The target is a bacterial winged helix-turn-helix domain-containing protein: MISDIGFAAGAIWKKLKEEGEMVITRLKRKTGLPINMFYMGLGWLAREDKLNFRRERRTIYVSLKDEN

The starting binder is an antibody Fv: VH: DVKLVESGGGLVKLGGSLKLSCAASGFTFSALIMSWVRQTPEKRLELVATISGSLGLTYHPDTMKGRFTISRDNAKNTLYLQMSSLKSEDTALYYCARTRTPYSFELGYWGQGTTLTVSS VL: DVVMTQTPLSLPVSLGDPASISCRSSQSLLYSKDNNQLHWYLQKPGQSPKLLIYKASNHFSGVPDKFSGSGSGTDFTLKISRVEAEDQGVYFCSQSLMITTTFGGGTKLEIK

Residues are numbered sequentially along each chain, and those without a heavy-chain or light-chain label belong to the target. Every structure and binding effect described here is a computational prediction, with no measurement behind it.

The site centers on the target's N-terminal helix. The antibody's CDR-H1 and CDR-H2 loops hydrogen-bond to its start, at Ser3 and Asp4, and side chains from both antibody chains surround Phe7. Farther along, CDR-L3 covers Gly10, Ala11, Trp13 and Lys14, while CDR-L1 reaches Glu48 and Lys50. Each trial is compared with the parent sequence, meaning the best design up to that point.

## Trial 1: Heavy-chain Tyr103→Ile

Heavy-chain Tyr103, in CDR-H3, rests against Ile2. With isoleucine in its place, predicted affinity is higher, and the substitution is carried forward.

The new side chain meets Trp44 instead. Heavy-chain Phe105 also shifts from Gly6 to Phe7, and light-chain Tyr31 gains contact with Trp13. A compact aliphatic residue may let the loops settle more closely against these aromatic surfaces.

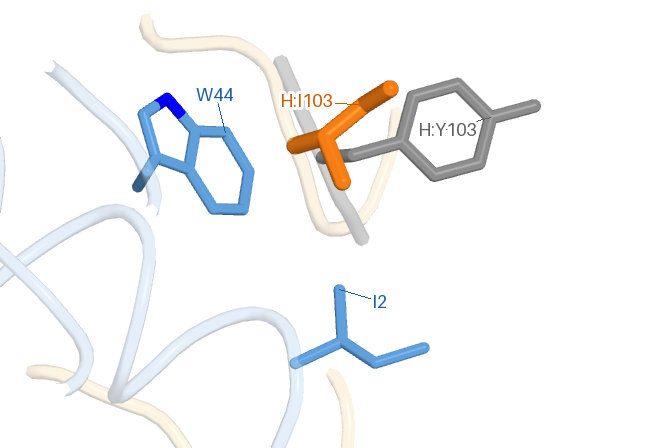
Heavy-chain Tyr103→Ile, with the old side chain in gray, the new one in orange, and target residues Ile2 and Trp44 in blue. Each close-up shows one of several predicted models, with close polar atoms joined by dashes; some don't hold up in repeat predictions, and the text doesn't count them.

## Trial 2: Heavy-chain Leu32→His

Histidine replaces heavy-chain Leu32, a CDR-H1 residue that only grazes Ser3. Predicted affinity is essentially unchanged, and the parent sequence stays.

Histidine is just as peripheral, so its polar ring apparently finds little to engage. Heavy-chain Ile33 loses contact with Ser3 and heavy-chain Phe105 returns to Gly6, without evident net cost.

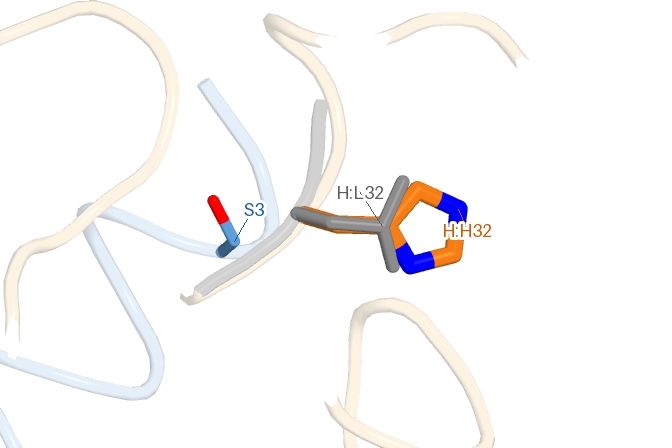
Heavy-chain Leu32→His beside target Ser3.

## Trial 3: Heavy-chain Ile51→Tyr and Tyr59→Phe

Two CDR-H2 residues change together: heavy-chain Ile51, at the fringe of Phe7, becomes tyrosine, and heavy-chain Tyr59, against Phe7 and Lys14, becomes phenylalanine. The pair is computed to be unfavorable and is dropped.

The phenylalanine keeps both partners, but the new tyrosine makes no lasting target contact. A backbone hydrogen bond to Ser3 passes from heavy-chain Gly53 to heavy-chain Ser52, which loses its packing against Asp4. The loop may be distorted, though neither substitution can be blamed alone.

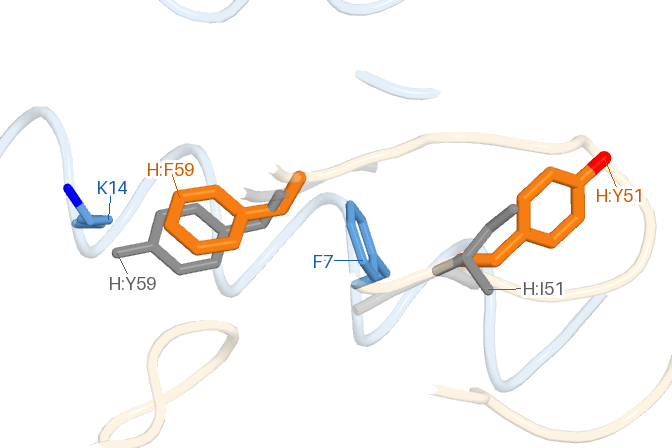
Heavy-chain Ile51→Tyr and Tyr59→Phe with target Phe7 and Lys14.

## Trial 4: Light-chain Leu30→Gly

Light-chain Leu30, in CDR-L1, has only a glancing contact with Glu67. Reducing it to glycine is predicted to destabilize the complex, so leucine remains.

Glycine scarcely reaches Lys50 and Glu67, and the adjacent light-chain Tyr31 loses Trp13. One plausible reading is that leucine supports the loop that presents this tyrosine, whereas glycine loosens it.

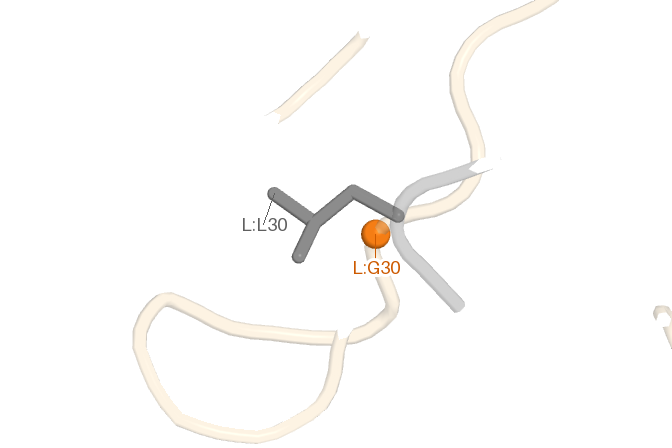
Light-chain Leu30→Gly, with no target residue near enough to be drawn.

## Trial 5: Heavy-chain Ile51→Arg

Heavy-chain Ile51, marginally in contact with Phe7, now changes alone, to arginine. Predicted affinity is lower, and the parent sequence stands.

Arginine stays at the margin, and heavy-chain Leu57 even gains Ala8, so the contacts do not explain the result. Isoleucine may simply fit the antibody's own structure better.

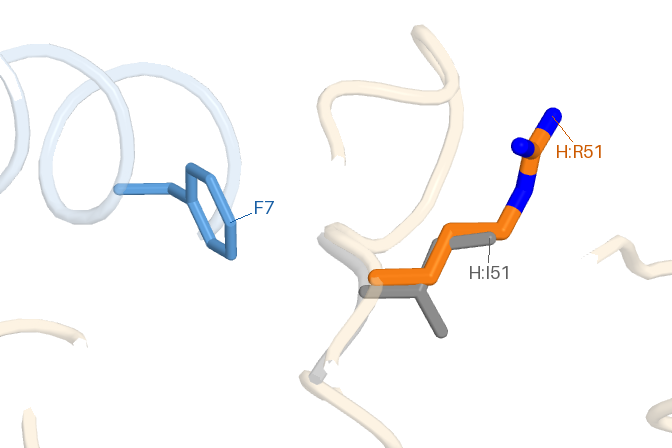
Heavy-chain Ile51→Arg near target Phe7.

## Trial 6: Light-chain Leu97→Phe

In CDR-L3, light-chain Leu97 lies against Trp13. Substituting phenylalanine is computed to be roughly neutral, and leucine is kept.

The ring also meets Trp13, while heavy-chain Phe105 loses Phe7. The tryptophan appears to accept either hydrophobic partner, with no clear reward for an aromatic one.

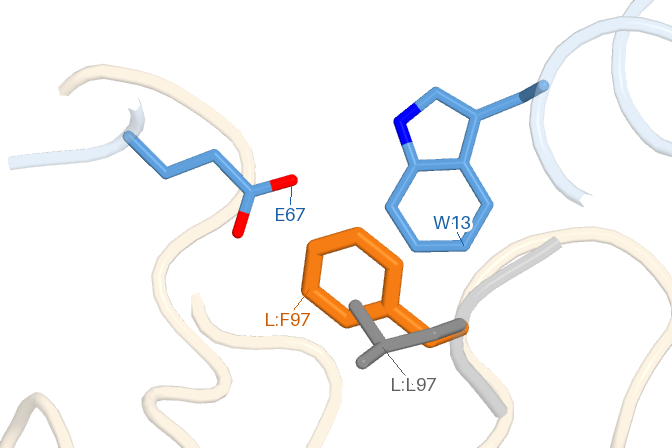
Light-chain Leu97→Phe with target Trp13 and Glu67.

## Trial 7: Heavy-chain Leu55→Tyr and light-chain Thr100→Ser

Heavy-chain Leu55, in CDR-H2, touches Asp4 and Met37 and hydrogen-bonds to Asp4 through its backbone. It becomes tyrosine, while light-chain Thr100, against Lys14 in CDR-L3, becomes serine. Together they are predicted to stabilize the complex, and both enter the parent sequence.

Tyrosine preserves the leucine's contacts, reaches Met1 and hydrogen-bonds to Asn36. Nearby, heavy-chain Leu57 gains Ala8 and Met37. Serine simply retains Lys14. Wider coverage by CDR-H2 could explain the gain, but the two substitutions are not tested separately.

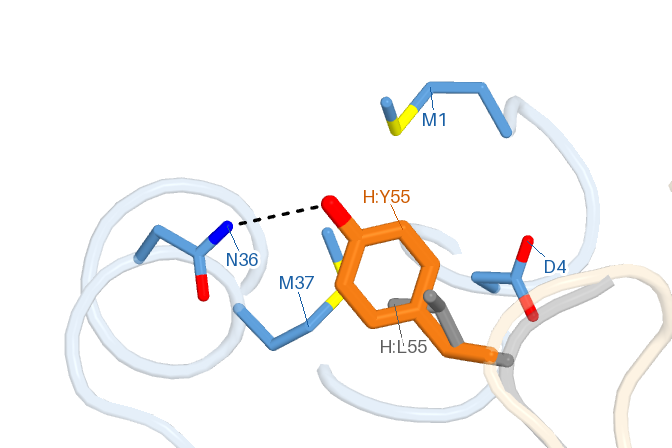
Heavy-chain Leu55→Tyr among target Met1, Asp4, Asn36 and Met37.

## Trial 8: Heavy-chain Ser52→Phe

Heavy-chain Ser52, in CDR-H2, sits against Asp4 and Phe7 and hydrogen-bonds to the aspartate. With phenylalanine here, predicted affinity is much lower, and the substitution is rejected.

The variant cannot be placed reliably on the target, so its contacts are unknown. The ring removes a hydroxyl suited to the carboxylate and probably exceeds the available space.

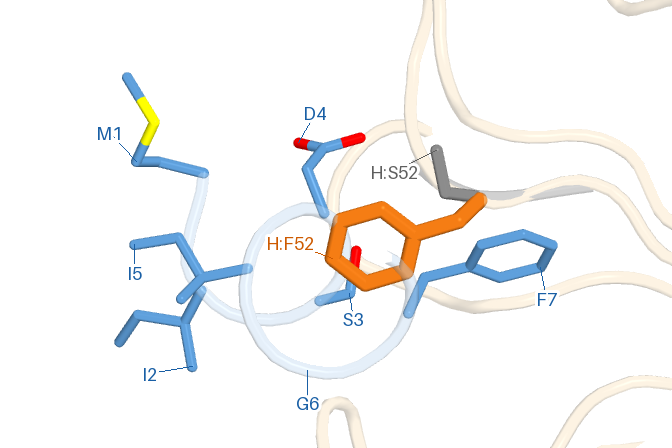
Heavy-chain Ser52→Phe laid onto the parent's pose, with target residues Met1 through Phe7.

## Trial 9: Heavy-chain Gly53→Ala

The backbone of heavy-chain Gly53, in CDR-H2, hydrogen-bonds to Ser3 and Asp4. Alanine is computed to be unfavorable, so glycine stays.

The bond to Asp4 survives, but the one to Ser3 disappears. Even a methyl group may hinder the close approach or backbone geometry that glycine allows.

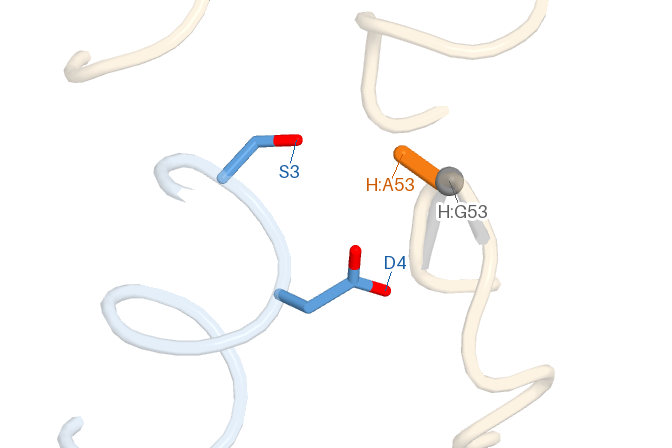
Heavy-chain Gly53→Ala beside target Ser3 and Asp4.

## Trial 10: Heavy-chain Thr58→Arg

Arginine replaces heavy-chain Thr58, a CDR-H2 residue that merely brushes Phe7. Predicted affinity hardly moves, and the parent sequence is retained.

The contacts are likewise unchanged, suggesting that the long, charged side chain can point toward solvent.

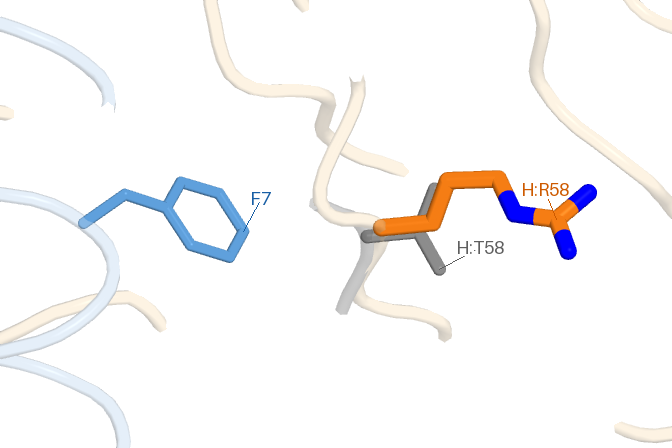
Heavy-chain Thr58→Arg near target Phe7.

## Trial 11: Heavy-chain Ser52→Ile

Heavy-chain Ser52, the neighbor of Phe7 and hydrogen-bond partner of Asp4, becomes isoleucine. This is predicted to destabilize the complex severely and is not adopted.

No dependable bound arrangement emerges. A branched hydrocarbon cannot replace the hydroxyl's hydrogen bond and may crowd the aspartate as well.

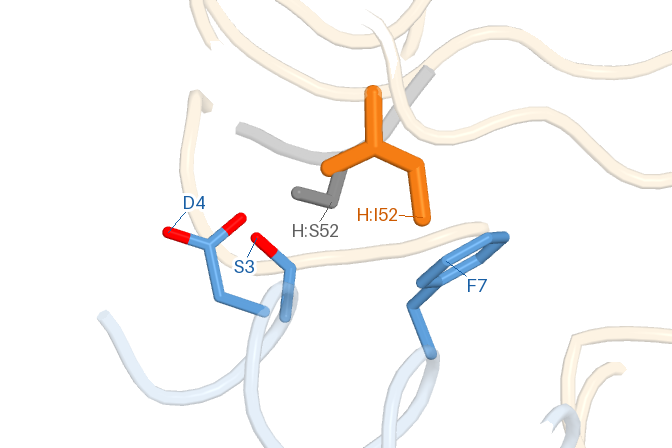
Heavy-chain Ser52→Ile with target Ser3, Asp4 and Phe7.

## Trial 12: Heavy-chain Ser52→Gly

Glycine removes the side chain with which heavy-chain Ser52 engages Asp4 and Phe7. The change is computed to be strongly unfavorable, and serine remains.

Glycine makes only faint contact with either residue and lacks the hydrogen bond. Heavy-chain Tyr55 gains Pro34, but heavy-chain Gly53 loses its bond to Ser3, and heavy-chain Leu57 loses Pro34 and Met37. Since glycine adds no bulk, crowding cannot be the whole explanation at this position: the hydroxyl itself probably anchors the loop.

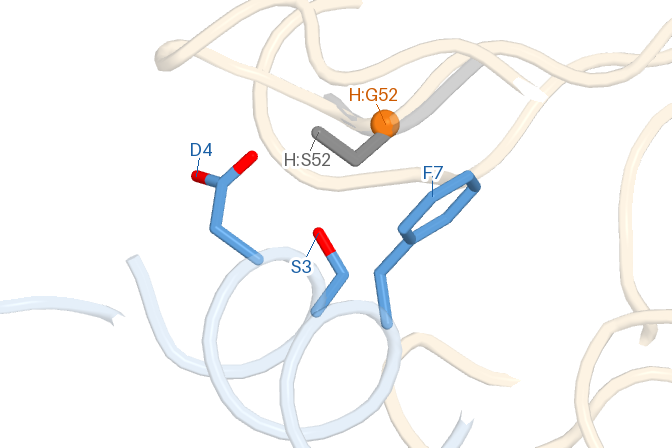
Heavy-chain Ser52→Gly with target Ser3, Asp4 and Phe7.

## Trial 13: Heavy-chain Tyr59→Arg

Heavy-chain Tyr59 spans Phe7 and Lys14. When it becomes arginine, predicted affinity is lower, and the substitution is set aside.

Arginine still touches Phe7 but brings a positive charge close to Lys14, making repulsion a likely cause. Packing also recedes between heavy-chain Leu57 and Ala8, and between light-chain Ile99 and Gly10.

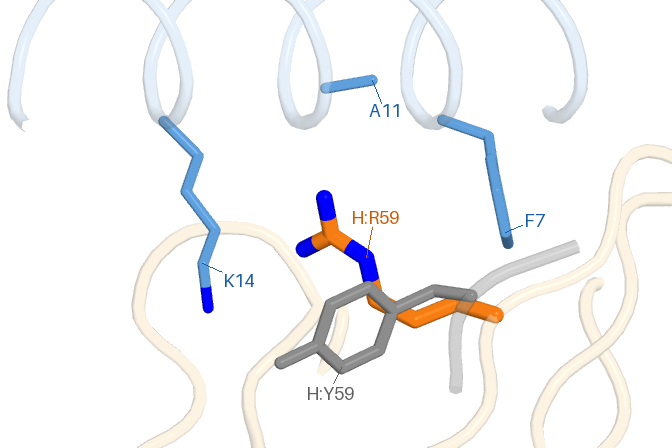
Heavy-chain Tyr59→Arg with target Phe7, Ala11 and Lys14.

## Trial 14: Heavy-chain Ser52→Gly and Gly56→Glu

Heavy-chain Ser52, against Asp4 and Phe7, becomes glycine, while heavy-chain Gly56, a CDR-H2 residue just within reach of Asp4, becomes glutamate. Predicted affinity is far lower, and neither is kept.

The serine's hydrogen bond is gone, as is the bond from heavy-chain Gly53 to Ser3, and glutamate only skims Asp4. Removing the serine alone already gives a large predicted loss. Glutamate does not rescue it, and its own effect is unresolved.

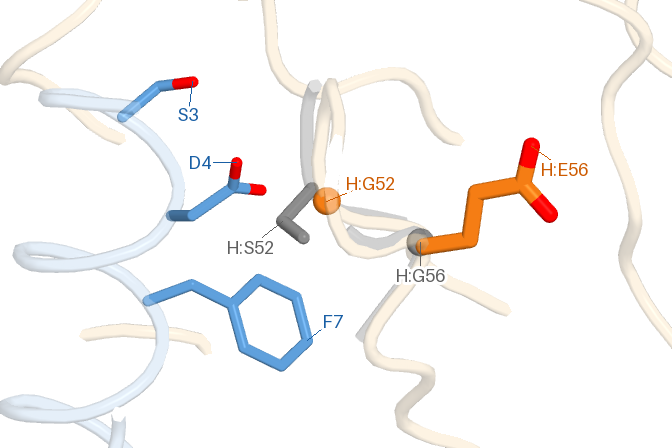
Heavy-chain Ser52→Gly and Gly56→Glu with target Ser3, Asp4 and Phe7.

## Trial 15: Light-chain Met98→Ser

Light-chain Met98, in CDR-L3, lies across Gly10 and Trp13. Serine here is predicted to stabilize the complex greatly and joins the parent sequence.

It keeps contact with Trp13 and hydrogen-bonds to the backbone of Gly10. Heavy-chain Phe105 also reaches Gly10, although heavy-chain Tyr59 loses Phe7. Glycine leaves a helix backbone unusually accessible, and a short hydroxyl-bearing side chain probably exploits that opening better than methionine can.

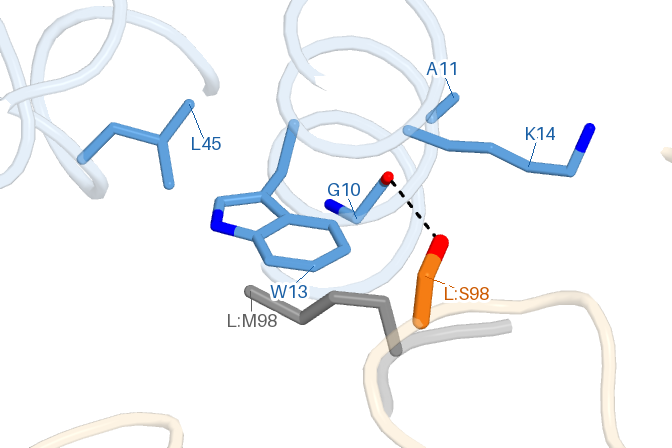
Light-chain Met98→Ser among target Gly10, Ala11, Trp13, Lys14 and Leu45.

## Trial 16: Light-chain Ile99→Tyr

Light-chain Ile99, in CDR-L3, covers Phe7, Gly10 and Ala11. Its replacement by tyrosine is computed to be unfavorable, so isoleucine stays.

Tyrosine touches the same residues, but contacts vanish between heavy-chain Leu57 and Pro34, heavy-chain Tyr59 and Lys14, and heavy-chain Phe105 and Gly10. The larger ring may fit only by displacing its neighbors.

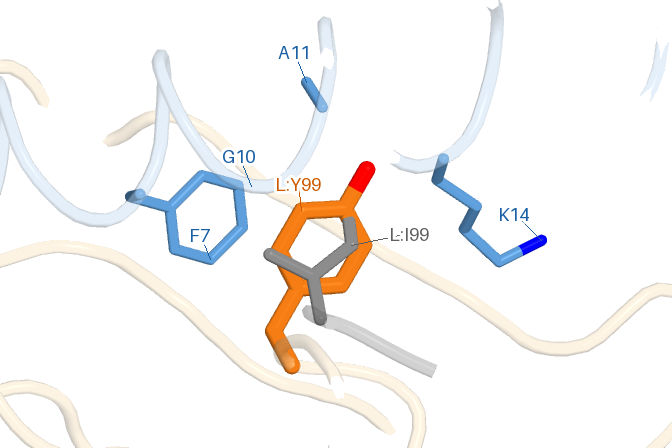
Light-chain Ile99→Tyr with target Phe7, Gly10, Ala11 and Lys14.

## Trial 17: Heavy-chain Ser52→Arg

Arginine takes the place of heavy-chain Ser52, next to Phe7 and the negatively charged Asp4. Predicted affinity is sharply lower, and the parent sequence is unchanged.

The modelled complex is too uncertain to assign contacts. Arginine could in principle pair with aspartate, but it is probably too long for a space that suits serine.

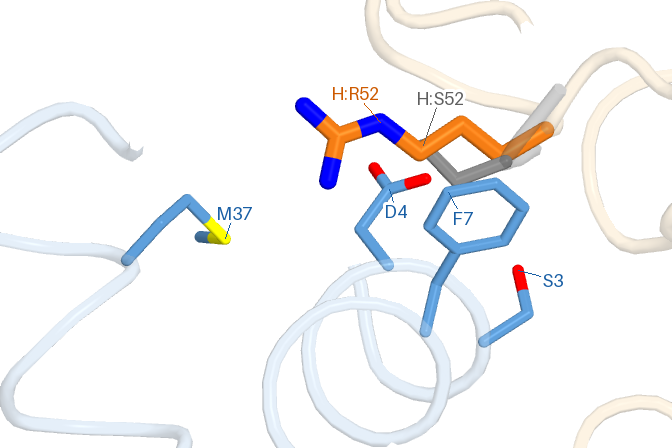
Heavy-chain Ser52→Arg with target Ser3, Asp4, Phe7 and Met37.

## The resulting design and the target's preferences

The best design overall is the one from trial 15: VH: DVKLVESGGGLVKLGGSLKLSCAASGFTFSALIMSWVRQTPEKRLELVATISGSYGLTYHPDTMKGRFTISRDNAKNTLYLQMSSLKSEDTALYYCARTRTPISFELGYWGQGTTLTVSS VL: DVVMTQTPLSLPVSLGDPASISCRSSQSLLYSKDNNQLHWYLQKPGQSPKLLIYKASNHFSGVPDKFSGSGSGTDFTLKISRVEAEDQGVYFCSQSLSISTTFGGGTKLEIK

It carries heavy-chain Tyr103→Ile and Leu55→Tyr with light-chain Met98→Ser and Thr100→Ser. Its predicted affinity is much higher than that of the starting antibody, and its interface is modelled with confidence. Heavy-chain Tyr55 still meets Asp4 and Met37, but its contacts with Met1 and Asn36 are absent from this model and so deserve less weight.

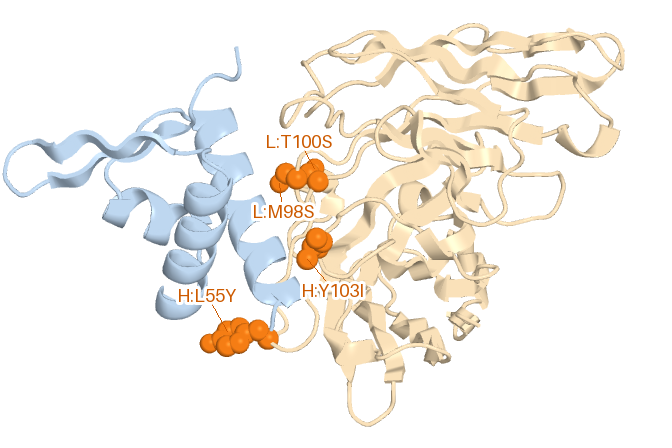
The whole final complex, with the target in pale blue, the binder in pale orange, and side chains that differ from the start as orange spheres.

The predictions favor small hydrogen-bonding residues where the antibody closely approaches the N-terminal helix. Heavy-chain Ser52, Gly53 and Ser54 hold the region around Ser3 and Asp4, while light-chain Ser98 reaches the backbone of Gly10. Heavy-chain Ser52 is the most sensitive position tested: aromatic, aliphatic and basic replacements all bring large predicted losses, as does glycine.

Around these polar anchors, the favored surface is largely hydrophobic. Heavy-chain Ile33, Leu57 and Phe105 join light-chain Ile99 around Phe7, and heavy-chain Ile103 meets Trp44. Against Trp13, light-chain position 97 accepts leucine or phenylalanine, while light-chain Tyr31 extends the interface to Glu48 and Lys50.

The predictions argue against added bulk at heavy-chain Gly53 or light-chain Ile99, and against positive charge facing Lys14 from heavy-chain position 59. They also favor keeping heavy-chain Ile51 and light-chain Leu30, which hardly touch the target but may support the loops that do.